# Substitutions in a minibinder against a bacterial DUF302 domain-containing protein

Target sequence: MYAFDVTVNQSIEDAIETLTAVLKNHHLGIVSDVNVQAIIKNKLDEDIPGYRMLGACNPKLAKRVIDADPRAGTLLPCNIVASENDGKTTFYFMDPKTVFSLTDNEEILAVAKEADEILAKVKAELS

Starting binder sequence: SDEEEEILFLFFAIMAALKQAGQAGGDFEELYRLAKESPNAREFYDAARDFFEKKGYDLDLLENAYEFMEAMS

A model of the two together, with the target as the first chain:
């Protein structure tokens, strides 16, 4: 399984504000935010529920990854999806252990373990 | 240092923006070199801006990346 999740009883905009604050307490900052709902409406003239693709980054951890193998930058940043349904928002977190298992580089696998522990705390704080 | 962390955050925000725009090809090494050579985030931003202009990349992507860095600061 490549993702784990948590559901919060908030609209997508309020939920993302909450997520952003929790991430910051763990030295993670948002580096990207793609409004898929708006893109689908604009490109295809179709309506979907709120859907945001967020990228979160701890720059010191990310630097360790790219210094170990510059190709591993293709696996960054840590992706988080926000999906709104029925007035609630579910966050889907990329599982770093699963994604970084695409390499056998020991330093990258160590960073993946550290990132997994951080995201587990973020999920717990949102629960 | 705080300066190094800001430069790295900006670098990763720029790379995320280019990836989303489908423009993240072989530019990783040049942008990382500019980040390593820059003494602070402002000088890195200026060097990245010159790079974006030469490549014809959308400068709004760079400005958005800088805003993400400032929000984290």
């Amino acid at each position: 399984m490549y993702a784990f999740d948590v559901t919060v009883n908030q609209s997508i905009e309020d939920a993302i504000e909450t997520l952003t604050a929790v991430l910051k307490n763990h030295h993670l900052g948002i580096v990207s935010d793609v409004n898929v709902q708006a893109i689908i409406k604009n490109k295809l003239d179709e309506d979907i529920p709120g859907y945001r693709m967020l990228g979160a980054c701890n720059p010191k951890l990310a630097k360790r990854v790219i210094d170990a193998d510059p190709r591993a930058g293709t696996l960054l940043p840590c992706n988080i999806v926000a999906s709104e349904n029925d007035g609630k928002t579910t966050f889907y977190f990329m599982d770093p252990k699963t994604v970084f298992s695409l390499t056998d580089n020991e330093e990258i696998l160590a960073v993946a373990k550290e990132a997994d522990e951080i995201l587990a705390k973020v999920k717990a704080e949102l629960s | 240092s705080d300066e190094e962390e800001e430069i790295l955050f900006l670098f990763f925000a720029i790379m995320a923006a280019l990836k989303q725009a489908g423009q993240a090809g072989g530019d990783f090494e040049e942008l990382y070199r500019l980040a390593k050579e820059s003494p602070n985030a402002r000088e890195f931003y200026d060097a990245a801006r010159d790079f974006f202009e030469k490549k014809g990349y959308d400068l709004d992507l760079l400005e958005n990346a800088y805003e993400f860095m400032e929000a984290m600061s």

The structures and outcomes described here are all computed, and nothing said about binding has been measured.

## p.Ala16Glu

The calculation rates p.Ala16Glu about level with the template, the best design so far, which here is the starting binder. Ala16, in the binder's first helix, rests against target Pro77. Glutamate keeps that contact, reaches target Val31 and Ser32, and hydrogen-bonds to the serine. Meanwhile, binder Lys19 loses its hydrogen bond to the backbone of target Thr74. The gain and loss may cancel, and the template keeps alanine.

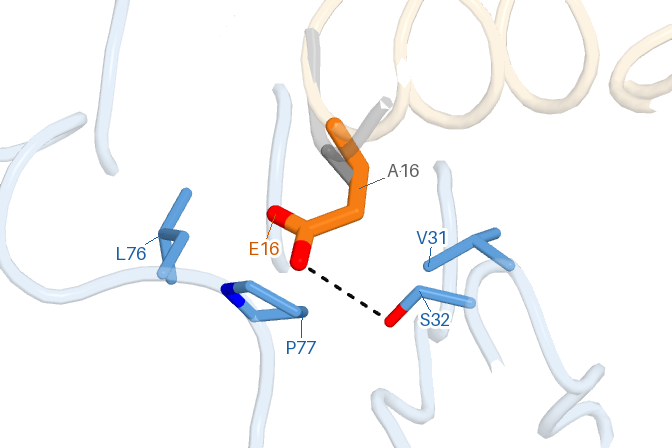
Close-up of p.Ala16Glu, with the old side chain in gray, the new one in orange and target Val31, Ser32, Leu76 and Pro77 in blue. Only one of the repeated predictions is pictured each time, with dashes for its possible hydrogen bonds; the text follows the consensus of the predictions, so the two can differ.

## p.Tyr32Trp

The p.Tyr32Trp mutant is less likely to bind, by the model. From the second helix, binder Tyr32 lies against target Ile66 and hydrogen-bonds to target Asp67. With tryptophan there, the binder cannot be placed reliably, so no new contacts can be described. The larger ring lacks a hydroxyl and probably cannot serve the hydrophobic and acidic neighbors at once.

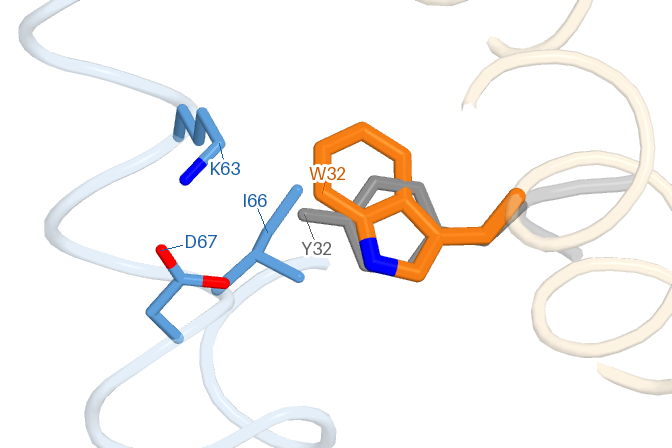
The p.Tyr32Trp substitution beside target Lys63, Ile66 and Asp67.

## p.Lys19Val

The calculation disfavors p.Lys19Val. Lys19 extends from the binder's first helix to donate hydrogen bonds to the backbone of target Thr74 and Leu76. Valine is short and has no side-chain donor, and the mutant's position on the target is uncertain. The likely cost is a polar anchor, since backbone carbonyls are natural partners for a lysine amino group.

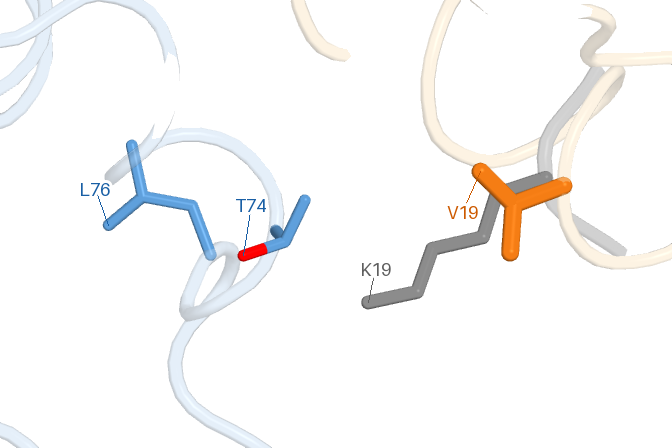
Target Thr74 and Leu76 with the binder's p.Lys19Val.

## p.Ala16His

With p.Ala16His, the model makes binding much less likely. The template's alanine sits against target Pro77, whereas the histidine mutant yields no dependable arrangement of the two chains. Length alone is a poor explanation, because glutamate is tolerated here. A rigid imidazole ring may be harder to fit against the target than a slender, flexible chain.

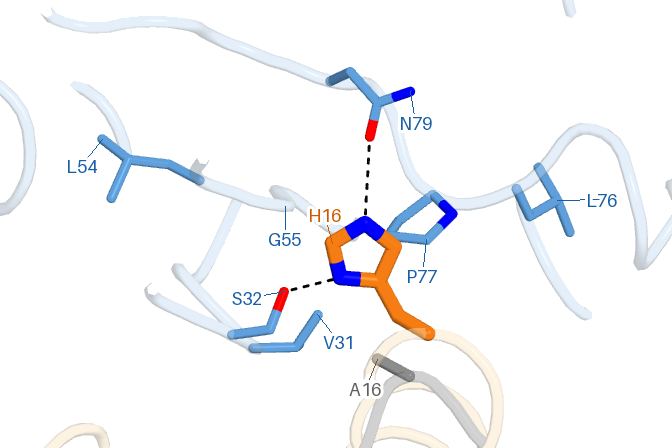
The site of p.Ala16His among target Val31, Ser32, Leu54, Gly55, Leu76, Pro77 and Asn79.

## p.Phe12Trp

The p.Phe12Trp substitution is strongly disfavored by the calculation. Phe12, in the binder's first helix, nestles among target Cys57, Pro59, Ala62, Lys63 and Ile66, where a strand and a helix offer largely nonpolar surface. The model cannot settle on a complex for the mutant. Tryptophan is also aromatic, but its fused rings may be too wide for this spot.

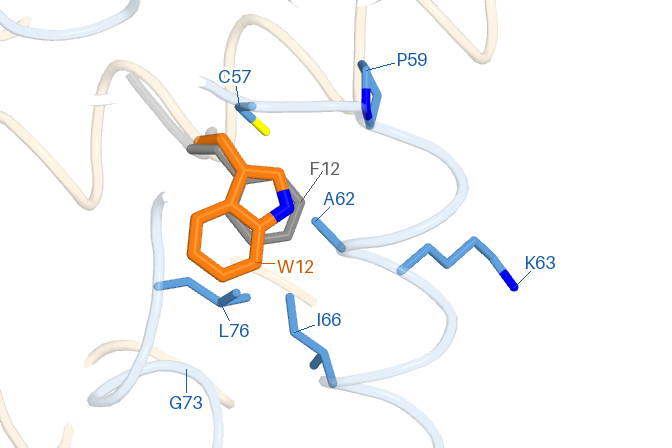
A view of p.Phe12Trp with target Cys57, Pro59, Ala62, Lys63, Ile66, Gly73 and Leu76.

## p.Ala16Pro

By the model, the p.Ala16Pro mutant is far less likely to bind. No trustworthy docking emerges, leaving the fate of alanine's contact with target Pro77 unknown. Proline lacks the backbone NH that a helix needs and tends to kink it. The damage plausibly extends along the binder's first helix, which also presents Phe12 and Lys19.

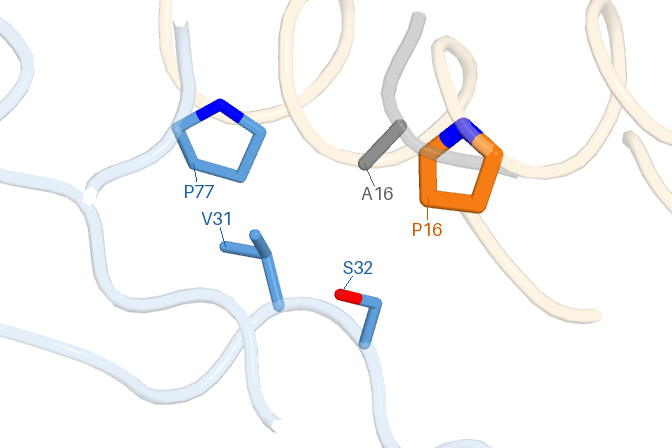
Binder substitution p.Ala16Pro next to target Val31, Ser32 and Pro77.

## p.Phe12Leu

The calculation weighs heavily against p.Phe12Leu. Leucine keeps the position hydrophobic, but the binder no longer has a well-defined placement. It may be unable to span the surface from target Cys57 to Ile66 as the flat phenyl ring does. With both a larger and a smaller replacement faring badly, the site appears to select for shape as well as hydrophobicity.

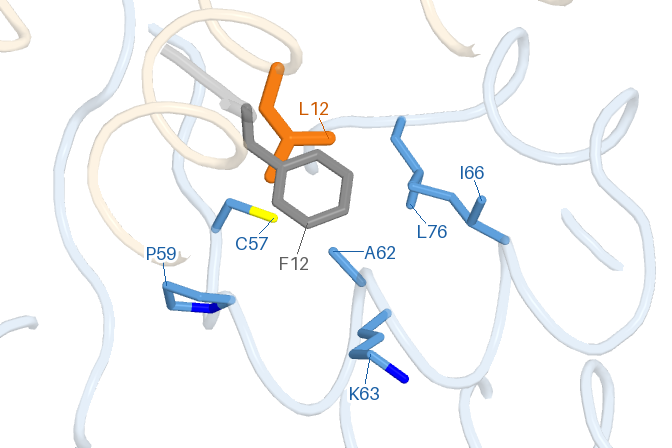
Close-up of p.Phe12Leu amid target Cys57, Pro59, Ala62, Lys63, Ile66 and Leu76.

## p.Phe9Leu

The p.Phe9Leu mutant is sharply disfavored by the calculation. Phe9, about a helical turn from Phe12 in the binder, covers target Gly29, Val31 and Pro59. Glycine has no side chain, so it leaves a flat stretch of strand that suits an aromatic face. Branched leucine probably covers it poorly, although the predicted complex is too uncertain to confirm this.

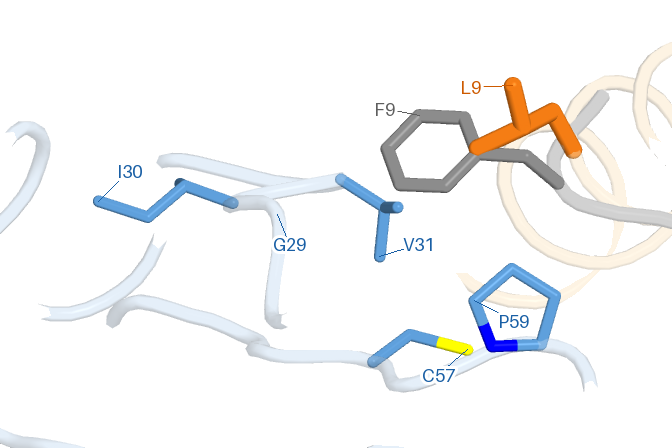
Target Gly29, Ile30, Val31, Cys57 and Pro59 around p.Phe9Leu.

## p.Phe9Trp

Binding is less likely with p.Phe9Trp, by the model, though the drop is smaller than with leucine. Again there is no reliable structure to compare with phenylalanine's fit on target Gly29, Val31 and Pro59. One reading of the pair is that a flat aromatic face matters here, and that tryptophan preserves it at the price of excess bulk.

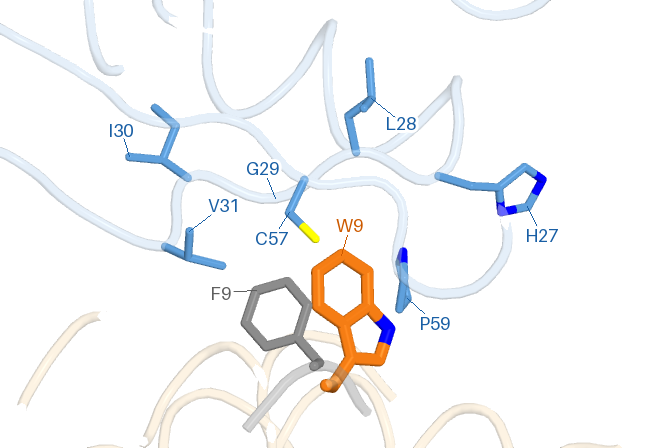
The p.Phe9Trp substitution near target His27, Leu28, Gly29, Ile30, Val31, Cys57 and Pro59.

## p.Gln20Arg

The calculation has no clear preference between p.Gln20Arg and the template. Gln20, in the binder's first helix, hydrogen-bonds to target Ser32 and leans on target Val34. Arginine retains the valine contact and gives up the hydrogen bond. That bond therefore seems dispensable, at least when a long side chain still reaches Val34. Glutamine stays.

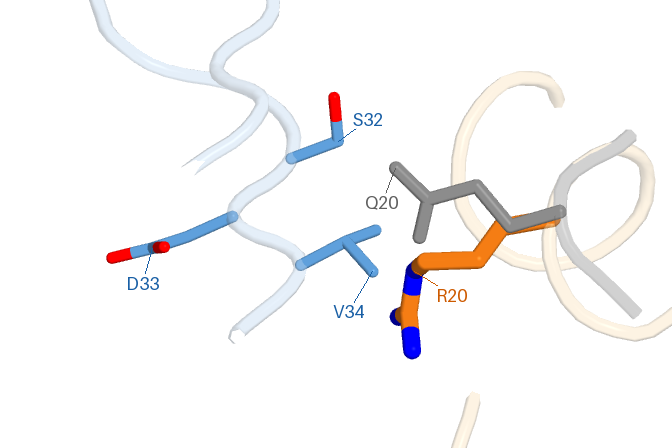
A view of p.Gln20Arg alongside target Ser32, Asp33 and Val34.

## p.Glu4Lys

The model finds the p.Glu4Lys mutant much less likely to bind. Glu4, near the start of the binder's first helix, only grazes target Lys63, yet with lysine in its place the complex becomes uncertain. So faint a contact does not account for so large an effect. Repulsion from Lys63 is possible, as is the loss of a negative charge that steadies the helix's amino end.

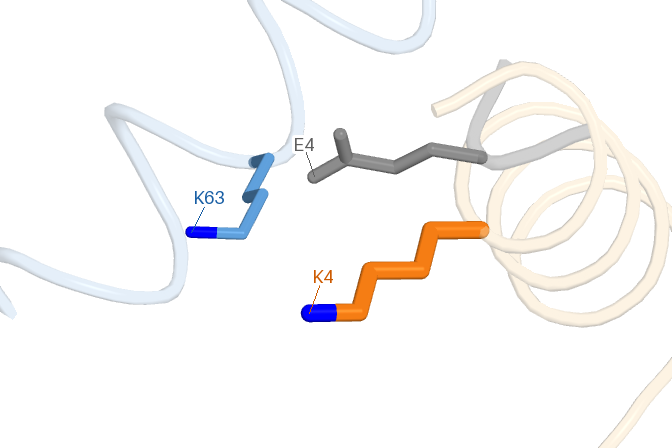
The binder's p.Glu4Lys with target Lys63.

## p.Met72Tyr

The calculation strongly favors p.Met72Tyr, and this mutant becomes the template. Met72, in the binder's fourth helix, touches target Lys24, His27, Leu28 and Gly29. Tyrosine keeps Leu28 and Gly29, leaves Lys24 and His27, and reaches Pro59. It thus shares target Gly29 and Pro59 with binder Phe9. A rigid ring probably covers this glycine and proline surface better than flexible methionine, letting two binder helices grip the same patch.

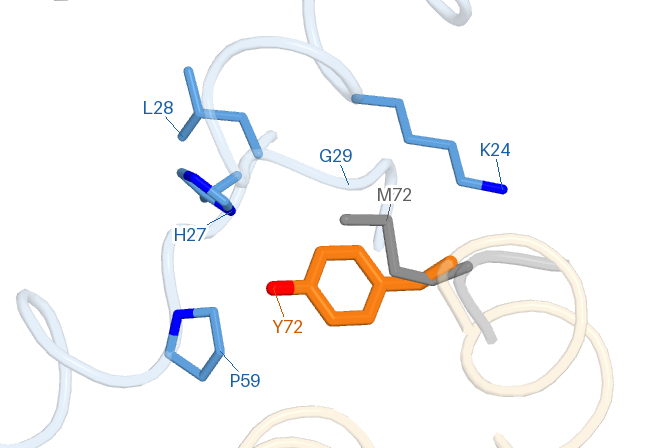
Close-up of p.Met72Tyr with target Lys24, His27, Leu28, Gly29 and Pro59.

## p.Phe28Tyr

Adding p.Phe28Tyr leaves the binder about as likely to bind, by the model, as the Tyr72 template. Either ring, projecting from the second helix, rests on target Ile66 and Pro70, and the hydroxyl finds no hydrogen-bond partner on the target. Binder Phe11 also comes into contact with Ile66, without evident benefit. The shared ring seems to do the work, and phenylalanine is retained.

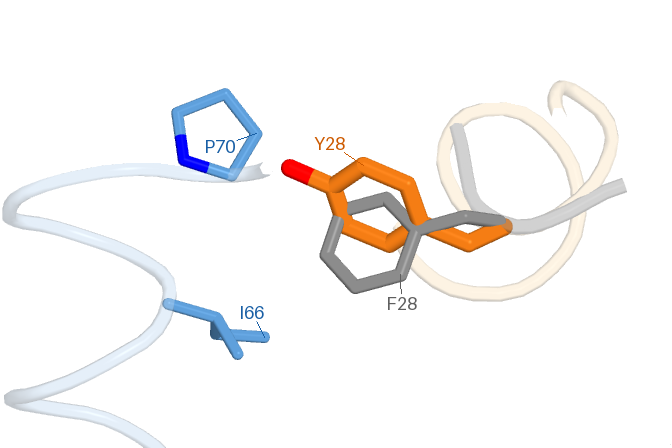
Target Ile66 and Pro70 beside p.Phe28Tyr.

## p.Ala17Gln

The p.Ala17Gln substitution is favored by the calculation and joins Tyr72 in the template. Ala17, in the binder's first helix, has no lasting contact with the target. Glutamine reaches across to hydrogen-bond with the backbone of target Val31. An exposed strand backbone offers polar groups that an amide can satisfy, so the gain likely comes from adding a directional bond beside existing hydrophobic packing.

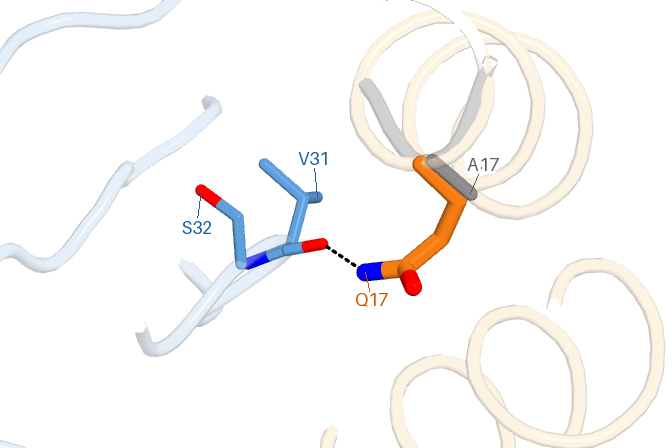
The p.Ala17Gln substitution next to target Val31 and Ser32.

## p.Lys55Asn

The p.Lys55Asn mutant is neither favored nor disfavored by the calculation relative to the Gln17 and Tyr72 template. Position 55 lies in the binder's third helix, where neither lysine nor asparagine engages the target consistently. Removing this positive charge appears to matter little, and the substitution is not carried forward.

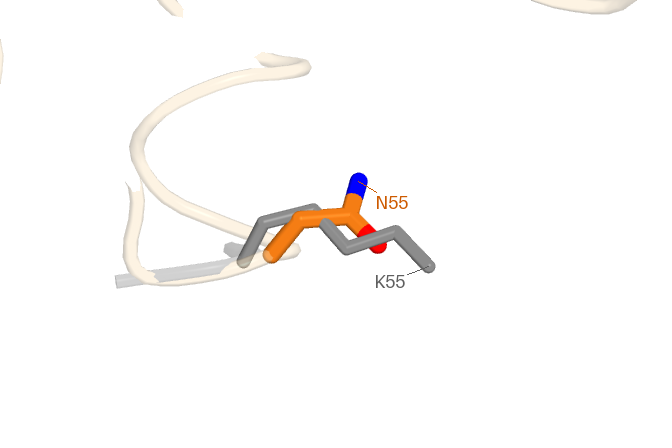
Close-up of p.Lys55Asn, with no target residue near enough to be drawn.

## p.Glu3Arg

By the model, p.Glu3Arg makes little difference to the likelihood of binding, and the template keeps glutamate. Neither side chain holds a contact with the target from this early position in the first helix. The contrast with p.Glu4Lys suggests that a charge reversal's location matters more than net charge, although the two were made on different templates.

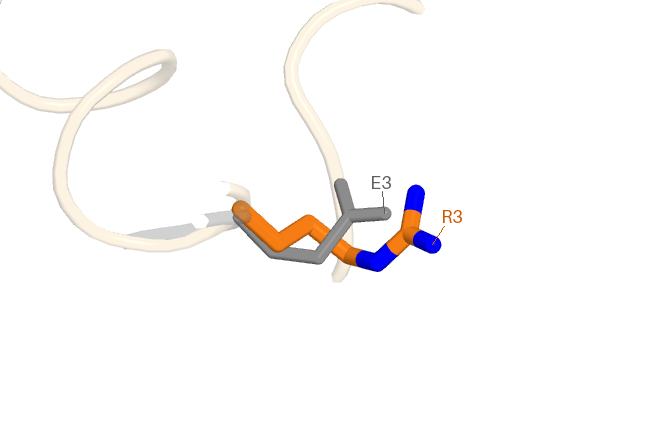
The site of p.Glu3Arg, too far from the target for any of its residues to appear.

## p.Phe68Met

The calculation disfavors p.Phe68Met. From the binder's fourth helix, Phe68 lies along target strand residues Ile30, Val31 and Ser32. Methionine still meets Val31 and Ser32 but loses Ile30. A narrow, flexible chain apparently covers this strand less well than a broad ring, so phenylalanine remains.

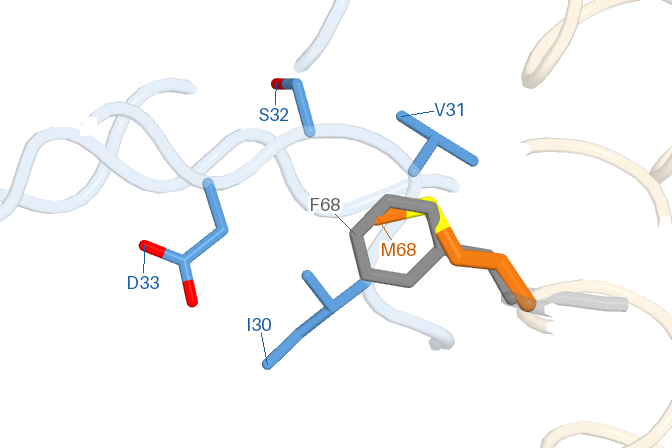
A view of p.Phe68Met against target Ile30, Val31, Ser32 and Asp33.

## p.Leu8Val

The p.Leu8Val mutant is less likely to bind than the template, by the model. Leu8, in the binder's first helix, lies against target Lys63. Valine keeps that contact and adds target Pro59, but binder Phe12 loses its own contact with Pro59. The exchange may unsettle the more important aromatic residue, and β-branched valine is also less suited to a helix. Leucine stays.

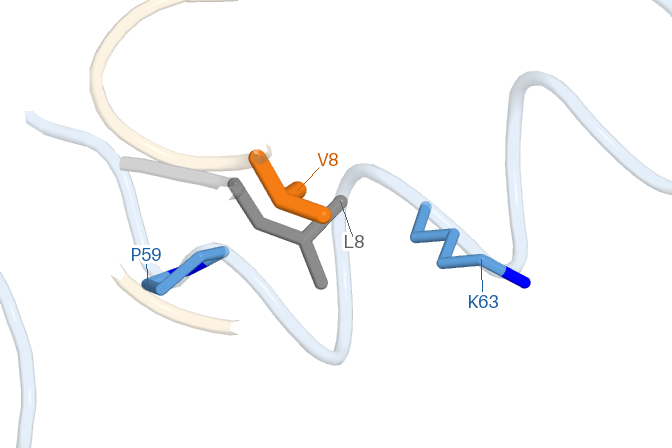
Binder substitution p.Leu8Val with target Pro59 and Lys63.

## The resulting design

The best design overall carries p.Ala17Gln/p.Met72Tyr. The calculation favors it by a wide margin over the starting binder and predicts its interface with confidence.

Final binder sequence: SDEEEEILFLFFAIMAQLKQAGQAGGDFEELYRLAKESPNAREFYDAARDFFEKKGYDLDLLENAYEFMEAYS

Some unchanged binder residues also have different contacts in this complex. Ala16 now rests on target Val31, Gln20 touches target Val34 without its hydrogen bond to Ser32, and the backbone of the terminal Ser73 hydrogen-bonds to target Lys24. Their separate contributions are unknown.

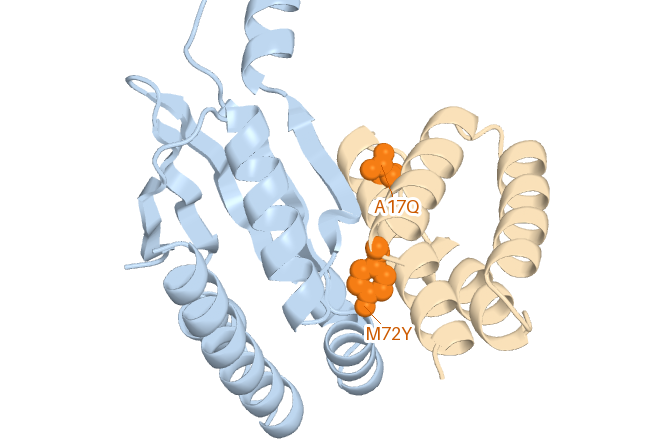
The whole final complex, with the target in pale blue, the binder in pale orange and the side chains that differ from the start as orange spheres.

## What this target wants from a binder

The predictions favor aromatic rings of closely matched size on the surface running from target Gly29 and Val31 across Pro59 to Ile66. Binder positions 9 and 12 both prefer phenylalanine to leucine or tryptophan. From the fourth helix, Phe68 on the target strand and Tyr72 on Leu28, Gly29 and Pro59 each do better than methionine. Position 28 accepts phenylalanine or tyrosine against target Ile66 and Pro70, and position 8 prefers leucine to valine.

Around this packing, the model favors polar side chains that reach specific partners: binder Gln17 to the backbone of target Val31, Lys19 to the backbone of target Thr74 and Leu76, and Tyr32 to target Asp67. Binder position 20 takes glutamine or arginine, and the substitutions tried at positions 3 and 55, away from the interface, change little.

The predictions argue against histidine or proline at binder position 16, where alanine and glutamate both serve, and against valine at 19, tryptophan at 32 and lysine at 4. They also give no reason to pursue new contacts for their own sake: Glu16 and Val8 each gain ground on the target while a neighbor loses some, and neither improves predicted binding.